A minibinder for a LysR family transcriptional regulator from Bacillales

An arginine projects from a target helix near the middle of this site, with glutamates a turn away and hydrophobic patches to either side. The target is a LysR family transcriptional regulator from Bacillales, possibly just one domain of it. Every structure and binding outcome described here is computed rather than measured.

Target sequence: MEIKWLKTFIIAASYENFRQASEDLFLTQPAVSKHIQRLQQELGAELFKKKGKHIALTEAGRFFLPHAQKMVRAYEEGVGNFKLWKQGYNRKLTISES

Starting binder sequence: PSREDRALARLKKKFKKLKKRLKSKKRKKEAKRLYKKAVRAIKKLFKAARKEAKKEGLGPGGFSKPLRAYVEFRVDRIILDFTMDVLTLIAQQ

Predicted structure:
């Protein structure tokens, strides 16, 4: 399970279109398709289906989406915050946010 | 356009795409609230970043490479969090 596959899944779900997702992620369309394929292979289920010229979430995709979001949020709270801490600007930039 | 303008444009593009998938006025109103929160977060980030850039002695609108990397990472995270929040609203339909 790779975090980049989960992020690709979330972004693809947001656009319902692999080409638009690839542009957002700065990836090729084959790379987006491969990330989704690897995620589906690990889960043992199809997450997207074709819907005309677009894609849509399957039932399994709708079930998994909130879980993928939770994994990505946890990753960003850990690894993401560590990367920000390492840069040093969190200590210099005071942004009051509740 | 400024880095701030580009960040706000990215967020607006995402908001327009996701809003079309909301079926109720209640959910559209909540998505707009989340959008405004993300706009405020981006504006606060750039305000703080401009203050730090000034302390670093750079010209107007200039960010050092480390500061630019920090700001870009923070913007990406704000937009991702917004995207995930609105996807949750869509899933509740």
């Amino acid at each position: 399970m790779e975090i980049k596959w989960l992020k690709t899944f979330i972004i693809a779900a947001s656009y319902e279109n692999f080409r638009q997702a690839s542009e957002d992620l700065f990836l090729t369309q084959p790379a987006v398709s491969k990330h989704i394929q690897r995620l589906q292979q690990e889960l043992g289920a199809e997450l997207f289906k074709k819907k005309g010229k677009h894609i849509a979430l399957t039932e399994a995709g709708r079930f998994f989406l909130p879980h993928a979001q939770k994994m990505v949020r946890a990753y960003e709270e850990g690894v993401g915050n560590f990367k920000l801490w390492k840069q040093g600007y969190n200590r210099k930039l005071t942004i009051s946010e509740s | 356009p400024s880095r701030e303008d580009r960040a706000l444009a990215r967020l607006k593009k995402k908001f327009k795409k996701l809003k079309k998938r909301l079926k109720s006025k209640k959910r559209k109103k909540e998505a707009k609230r989340l959008y405004k929160k993300a706009v405020r977060a981006i504006k606060k980030l750039f305000k703080a970043a401009r203050k730090e850039a000034k302390k670093e002695g750079l010209g107007p609108g200039g960010f050092s490479k480390p500061l630019r990397a920090y700001v870009e990472f923070r913007v990406d995270r704000i937009i991702l969090d917004f995207t995930m929040d609105v996807l949750t609203l869509i899933a509740q339909q």

The 93-residue binder lays its third helix along the site, with the first and second helices adding contacts at the edges. Each candidate is made from, and compared with, the best design so far, called the parent. Substitutions are always in the binder.

The first candidate is E52H/Y70S/L80I. Binder E52 forms a salt bridge with target K92, Y70 lies against target L84, Y89 and L93 and hydrogen-bonds to N90, and L80 grazes target I11 and V72. The predicted hold on the target is much looser. No reliable pose emerges. Losing both an aromatic ring and a charge pair could explain this, but the effects cannot be separated.

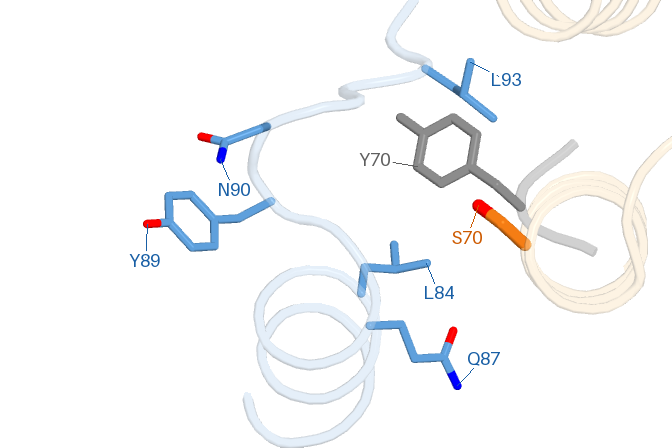
Y70S beside target L84, Q87, Y89, N90 and L93, with the old side chain gray, the new one orange and target residues blue. Throughout, dashed lines are the polar contacts of just the one model drawn; the text follows the consensus of the predictions, so the two can differ.

E52V/R77H/M84N again replaces the partner of target K92. In the third helix, binder R77 touches target E76 and hydrogen-bonds to N81, while M84 rests among target I10, Q69, V72 and R73. The predicted effect on binding is a large reduction. The binder again has no dependable placement. A polar asparagine may suit the partly hydrophobic surroundings of position 84 poorly, though all three substitutions are suspects.

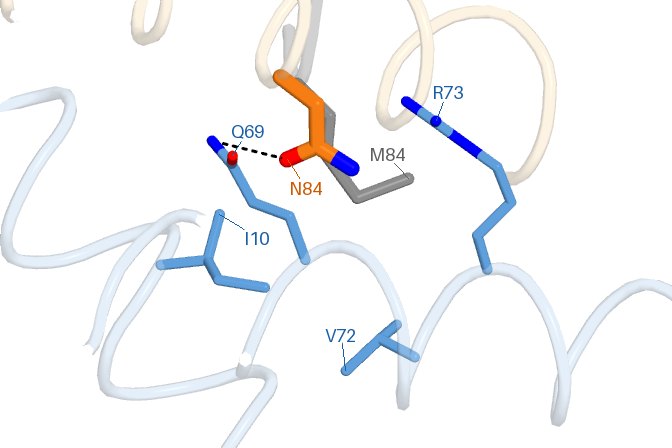
M84N with target I10, Q69, V72 and R73.

In A49Y/A69F/F73H, binder A49 only brushes target L93, A69 has no lasting contact, and F73 covers target G80 and L84. With these substitutions in place, the model appears to match the parent, which is retained. Binder F69 reaches target K83 and Q87, and H73 hydrogen-bonds to target E76, but binder Y70 loses its contacts with target Q87 and N90. Gains and losses may cancel.

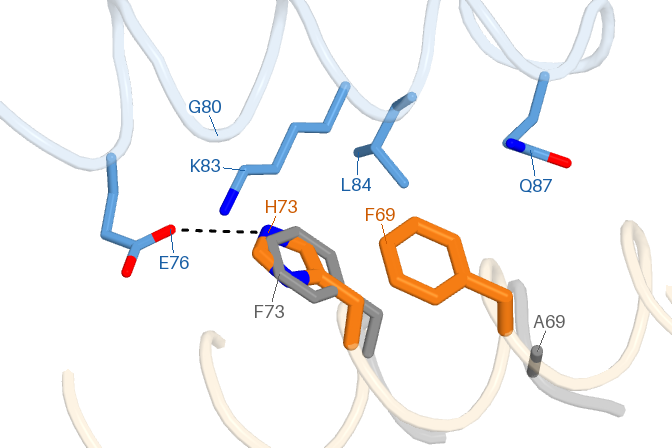
F73H and A69F with target E76, G80, K83, L84 and Q87.

A41K/M84L alters a second-helix alanine with no steady target contact and the methionine beside target I10, Q69, V72 and R73. The predicted effect on affinity is strongly beneficial, and this becomes the parent. Binder K41 makes no steady contact either. Binder L84 sits against target I10, Q69 and R73, and its backbone hydrogen-bonds to Q69. The pose shifts, so binder R21 gains hydrogen bonds to target S14 and Y15 as K14 lets go of them. Leucine is hydrophobic but less flexible than methionine and may seat the helix better, although this pair alone cannot assign the credit.

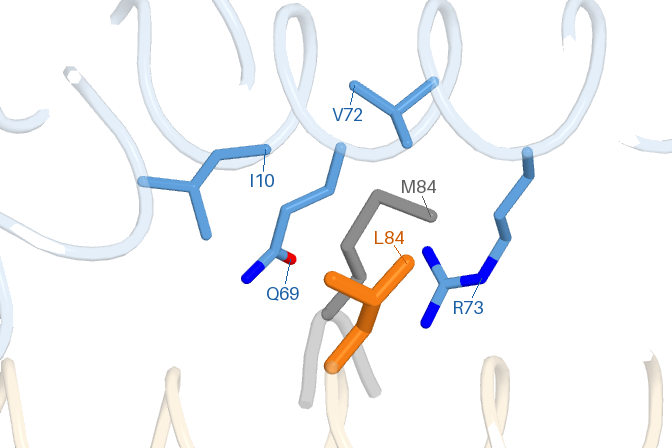
M84L with target I10, Q69, V72 and R73.

R77K/L84Q replaces that leucine along with binder R77, which now forms a salt bridge with target E77 and hydrogen-bonds to the backbone of target R73. Relative to the parent, the pair is predicted to disfavor complex formation strongly. Binder K77 hardly reaches target E77. Binder Q84 gains a hydrogen bond to target R73 but leaves I10, suggesting that a polar contact is a poor trade for hydrophobic packing here.

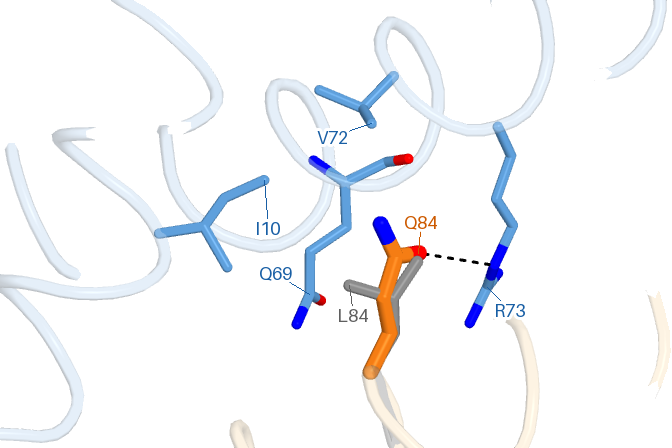
L84Q with target I10, Q69, V72 and R73.

R77M alone replaces the same arginine, which lies against target R73 and E77. The predicted hold is tighter, and the substitution is carried forward. The salt bridge is gone, but methionine lies along target R73, E76 and E77, and binder D81 now packs against target R73. A long neutral side chain probably covers the carbon stems of these charged residues without placing a positive charge beside the target's arginine.

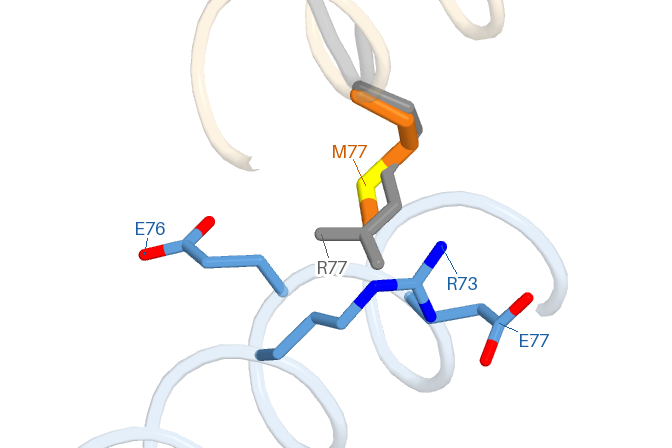
R77M with target R73, E76 and E77.

K44R/A48M/E52R falls in the second helix. Binder K44 hydrogen-bonds to the backbone of target S96, A48 skims target L93 and T94, and E52 rests on L93. Judged against the parent, the computed effect on binding is a large reduction. No credible pose is found. Larger side chains may crowd this target loop, and R52 could repel target K92, but neither explanation is tested separately.

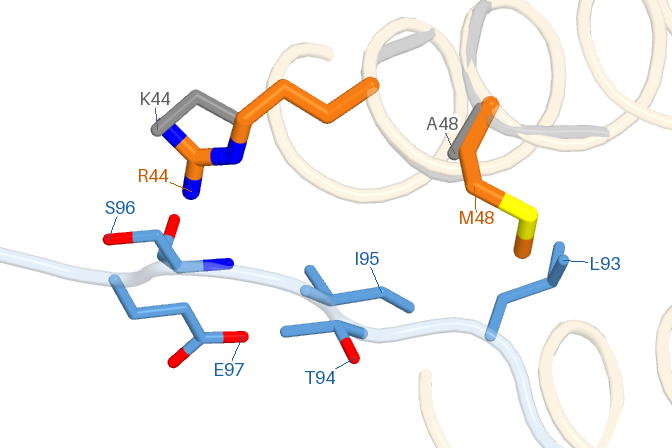
K44R and A48M, laid onto the parent's pose, with target L93, T94, I95, S96 and E97.

F73H/F82M/Q92F changes the third helix. Binder F73 lies on target E77, G80, N81 and L84, while F82 and Q92 have no lasting contacts. In the prediction, this candidate appears to outbind the parent, and it takes over with all three substitutions. Binder H73 hydrogen-bonds to target N81, and M82 stays out of contact. Binder F92 settles against target L57, R62 and L65, and neighboring A91 picks up target A13. An aromatic ring on this previously unused hydrophobic patch is a plausible source of the gain, though it is not isolated.

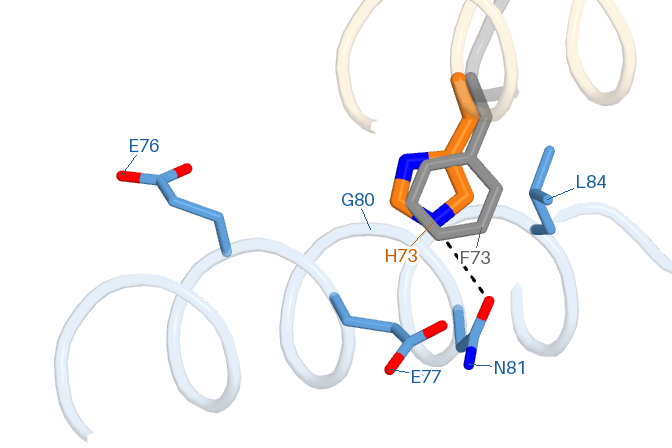
F73H with target E76, E77, G80, N81 and L84.

R21E/I90V alters binder R21, which packs against and hydrogen-bonds to target S14 and Y15, and I90, which also touches S14. The expected effect on affinity is detrimental. Binder V90 keeps its contact, but E21 retains only packing on target Y15. Glutamate cannot donate the hydrogen bonds that arginine does, which likely contributes. A salt bridge from binder K17 to target D24 does not make up the difference.

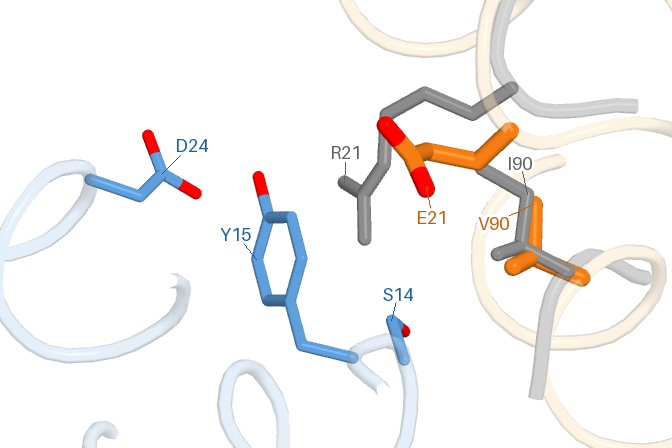
R21E and I90V with target S14, Y15 and D24.

K55R replaces a second-helix lysine that has no steady target contact. It seems to leave modelled complex formation unaffected and is not kept. Arginine preserves the charge and likewise stays clear of the target.

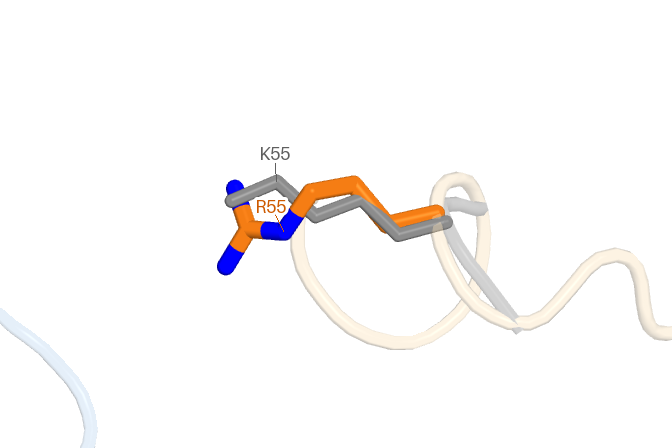
K55R, with no target residue near enough to draw.

L80F/L84W puts aromatic rings in place of binder L80, which touches target E76, and L84, which sits on target I10 and Q69. The predicted hold is much looser. Binder F80 moves to target V72 and R73, and W84 spreads over target K7, I10, Q69 and V72. The added contacts do not explain the loss, but the rings may be too bulky for the helix to lie comfortably.

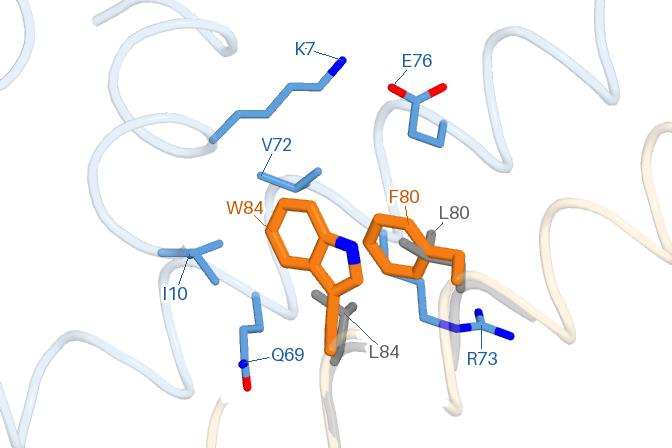
L84W and L80F with target K7, I10, Q69, V72, R73 and E76.

L67Y/L84A replaces the binder leucine on target L93 and the one on target I10 and Q69. The predicted effect on binding is a large reduction. The binder adopts a different pose, with Y67 out of steady contact. Binder A84 still touches target I10 and Q69 but loses the backbone hydrogen bond. A methyl group probably fills too little space, and the lost contact with target L93 may add to the cost.

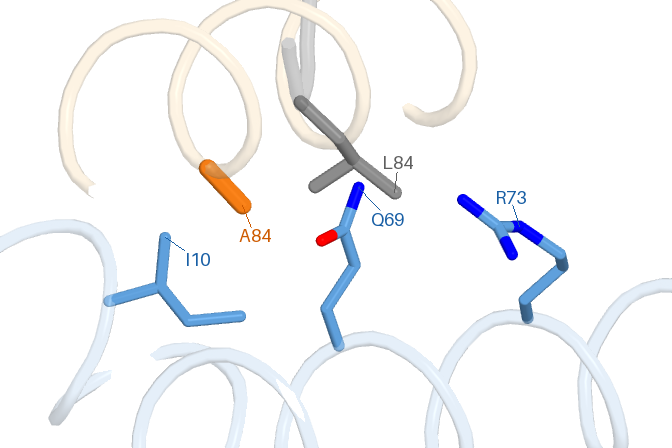
L84A with target I10, Q69 and R73.

R21S/K37P/L87F changes the binder arginine bonded to target S14 and Y15, a second-helix lysine without steady contacts, and a leucine lightly touching target I10, I11, S14 and Q69. This candidate appears to underperform the parent by a wide margin in the prediction. Binder F87 packs more fully on target I10, I11 and S14, but S21 scarcely reaches Y15. The missing arginine hydrogen bonds and a proline that may disrupt the helix are both plausible causes.

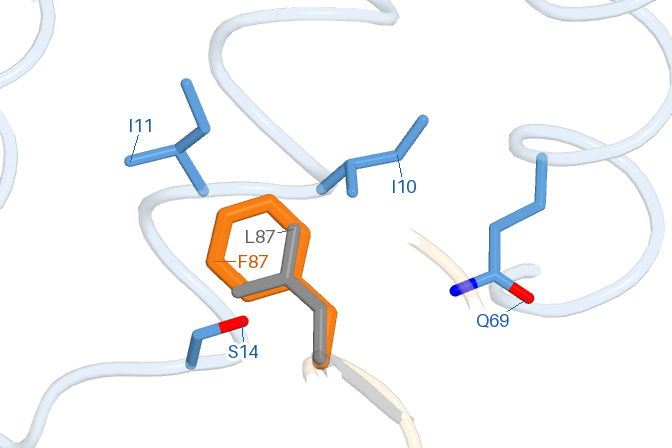
L87F with target I10, I11, S14 and Q69.

H73Y replaces the binder histidine that covers target E77, G80 and L84 and hydrogen-bonds to N81. No effect on affinity is expected, and the parent stays. Tyrosine keeps these contacts and adds packing on target N81, while binder R74 loses its salt bridge to target E77. The position seems to accept either ring.

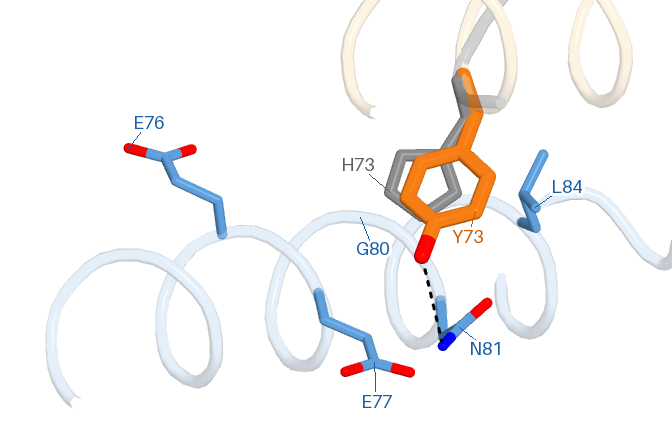
H73Y with target E76, E77, G80, N81 and L84.

L80R replaces the binder leucine lying on target E76. Relative to the parent, it is predicted to disfavor complex formation. The arginine does form a salt bridge with E76, while binder R21 loses packing on target S14. The cost of desolvating a charge, or the nearness of target R73, may outweigh the new pairing.

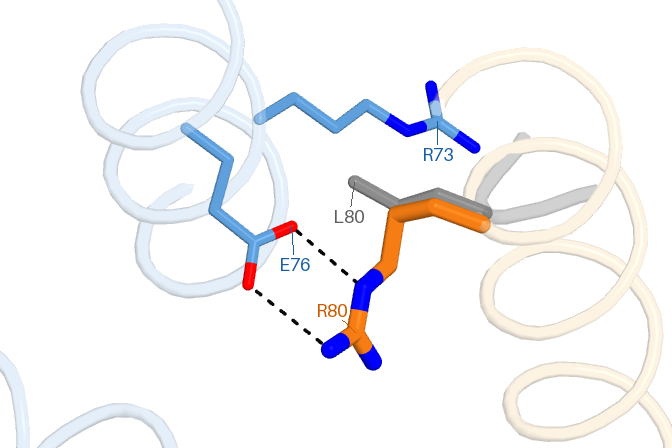
L80R with target R73 and E76.

K41A restores the starting residue in place of a binder lysine with no steady contact. The predicted hold is neither tighter nor looser, so K41 remains. Alanine makes no steady contact either. This points to M84L as the source of the earlier gain from A41K/M84L.

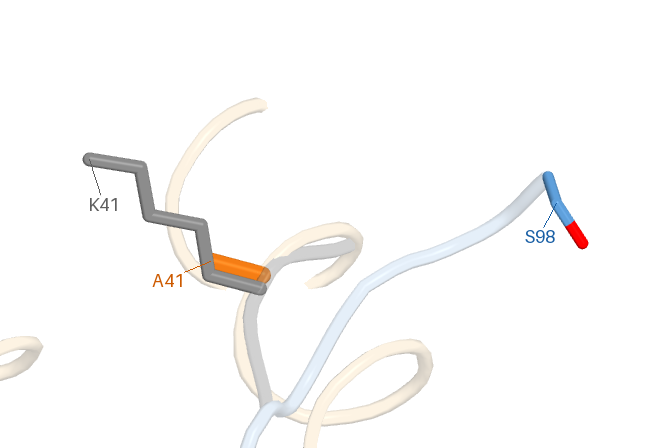
K41A with target S98.

A69M/M77Q/L84S alters binder A69, which grazes target L84, binder M77 on target E76 and E77, and binder L84 on target I10 and Q69. The computed effect on binding is a large reduction. Binder M69 finds no steady partner, Q77 keeps only target E76, and S84 keeps only target Q69. The pose shifts, and binder R21 loses hydrogen bonds to target S14 and Y15. Making both hydrophobic positions polar probably unseats the helix.

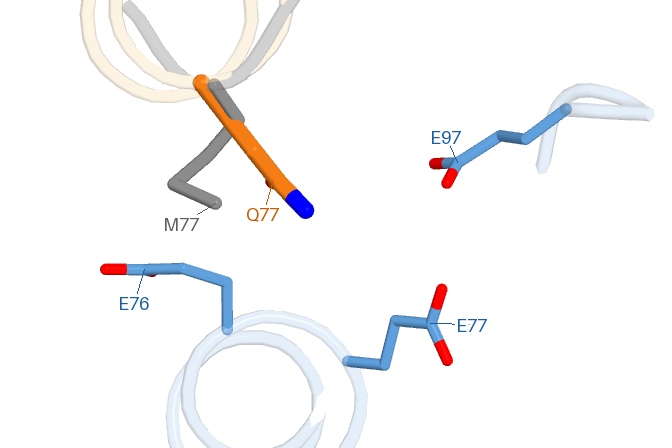
M77Q, with the parent laid onto the new pose, beside target E76, E77 and E97.

The best design overall carries A41K/F73H/R77M/F82M/M84L/Q92F. It is predicted to bind far better than the starting design, and its interface is modelled with confidence.

Final binder sequence: PSREDRALARLKKKFKKLKKRLKSKKRKKEAKRLYKKAVRKIKKLFKAARKEAKKEGLGPGGFSKPLRAYVEHRVDMIILDMTLDVLTLIAFQ

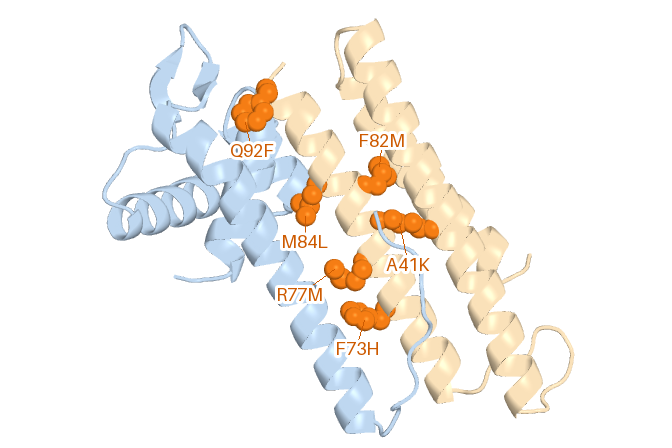
The whole final complex, with the target pale blue, the binder pale orange and side chains that differ from the start as orange spheres.

The predictions favor medium-sized hydrophobic side chains along the binder's third helix: leucine at 84 against target I10 and Q69, methionine at 77 along target E76 and E77, and leucine at 80. Position 73 takes a ring, with histidine and tyrosine about equal, and phenylalanine at 92 probably helps by covering target L57 and L65. Binder L67 and Y70 hold the other end against target L93. The favored polar contacts are binder R21 with target S14 and Y15, and, though never varied, binder D81 with target R73, R74 with target E77 and E97, and T88 with target Q69. Positions 41 and 55 tolerate the substitutions tried.

The predictions argue against polar, tiny or very bulky residues at 84, replacing R21, and remodelling the second helix around E52, although all of those were tried only in combination. They also disfavor arginine at 77 or 80, where leaving a neutral, hydrophobic side chain does better than forming a salt bridge with the target's glutamates.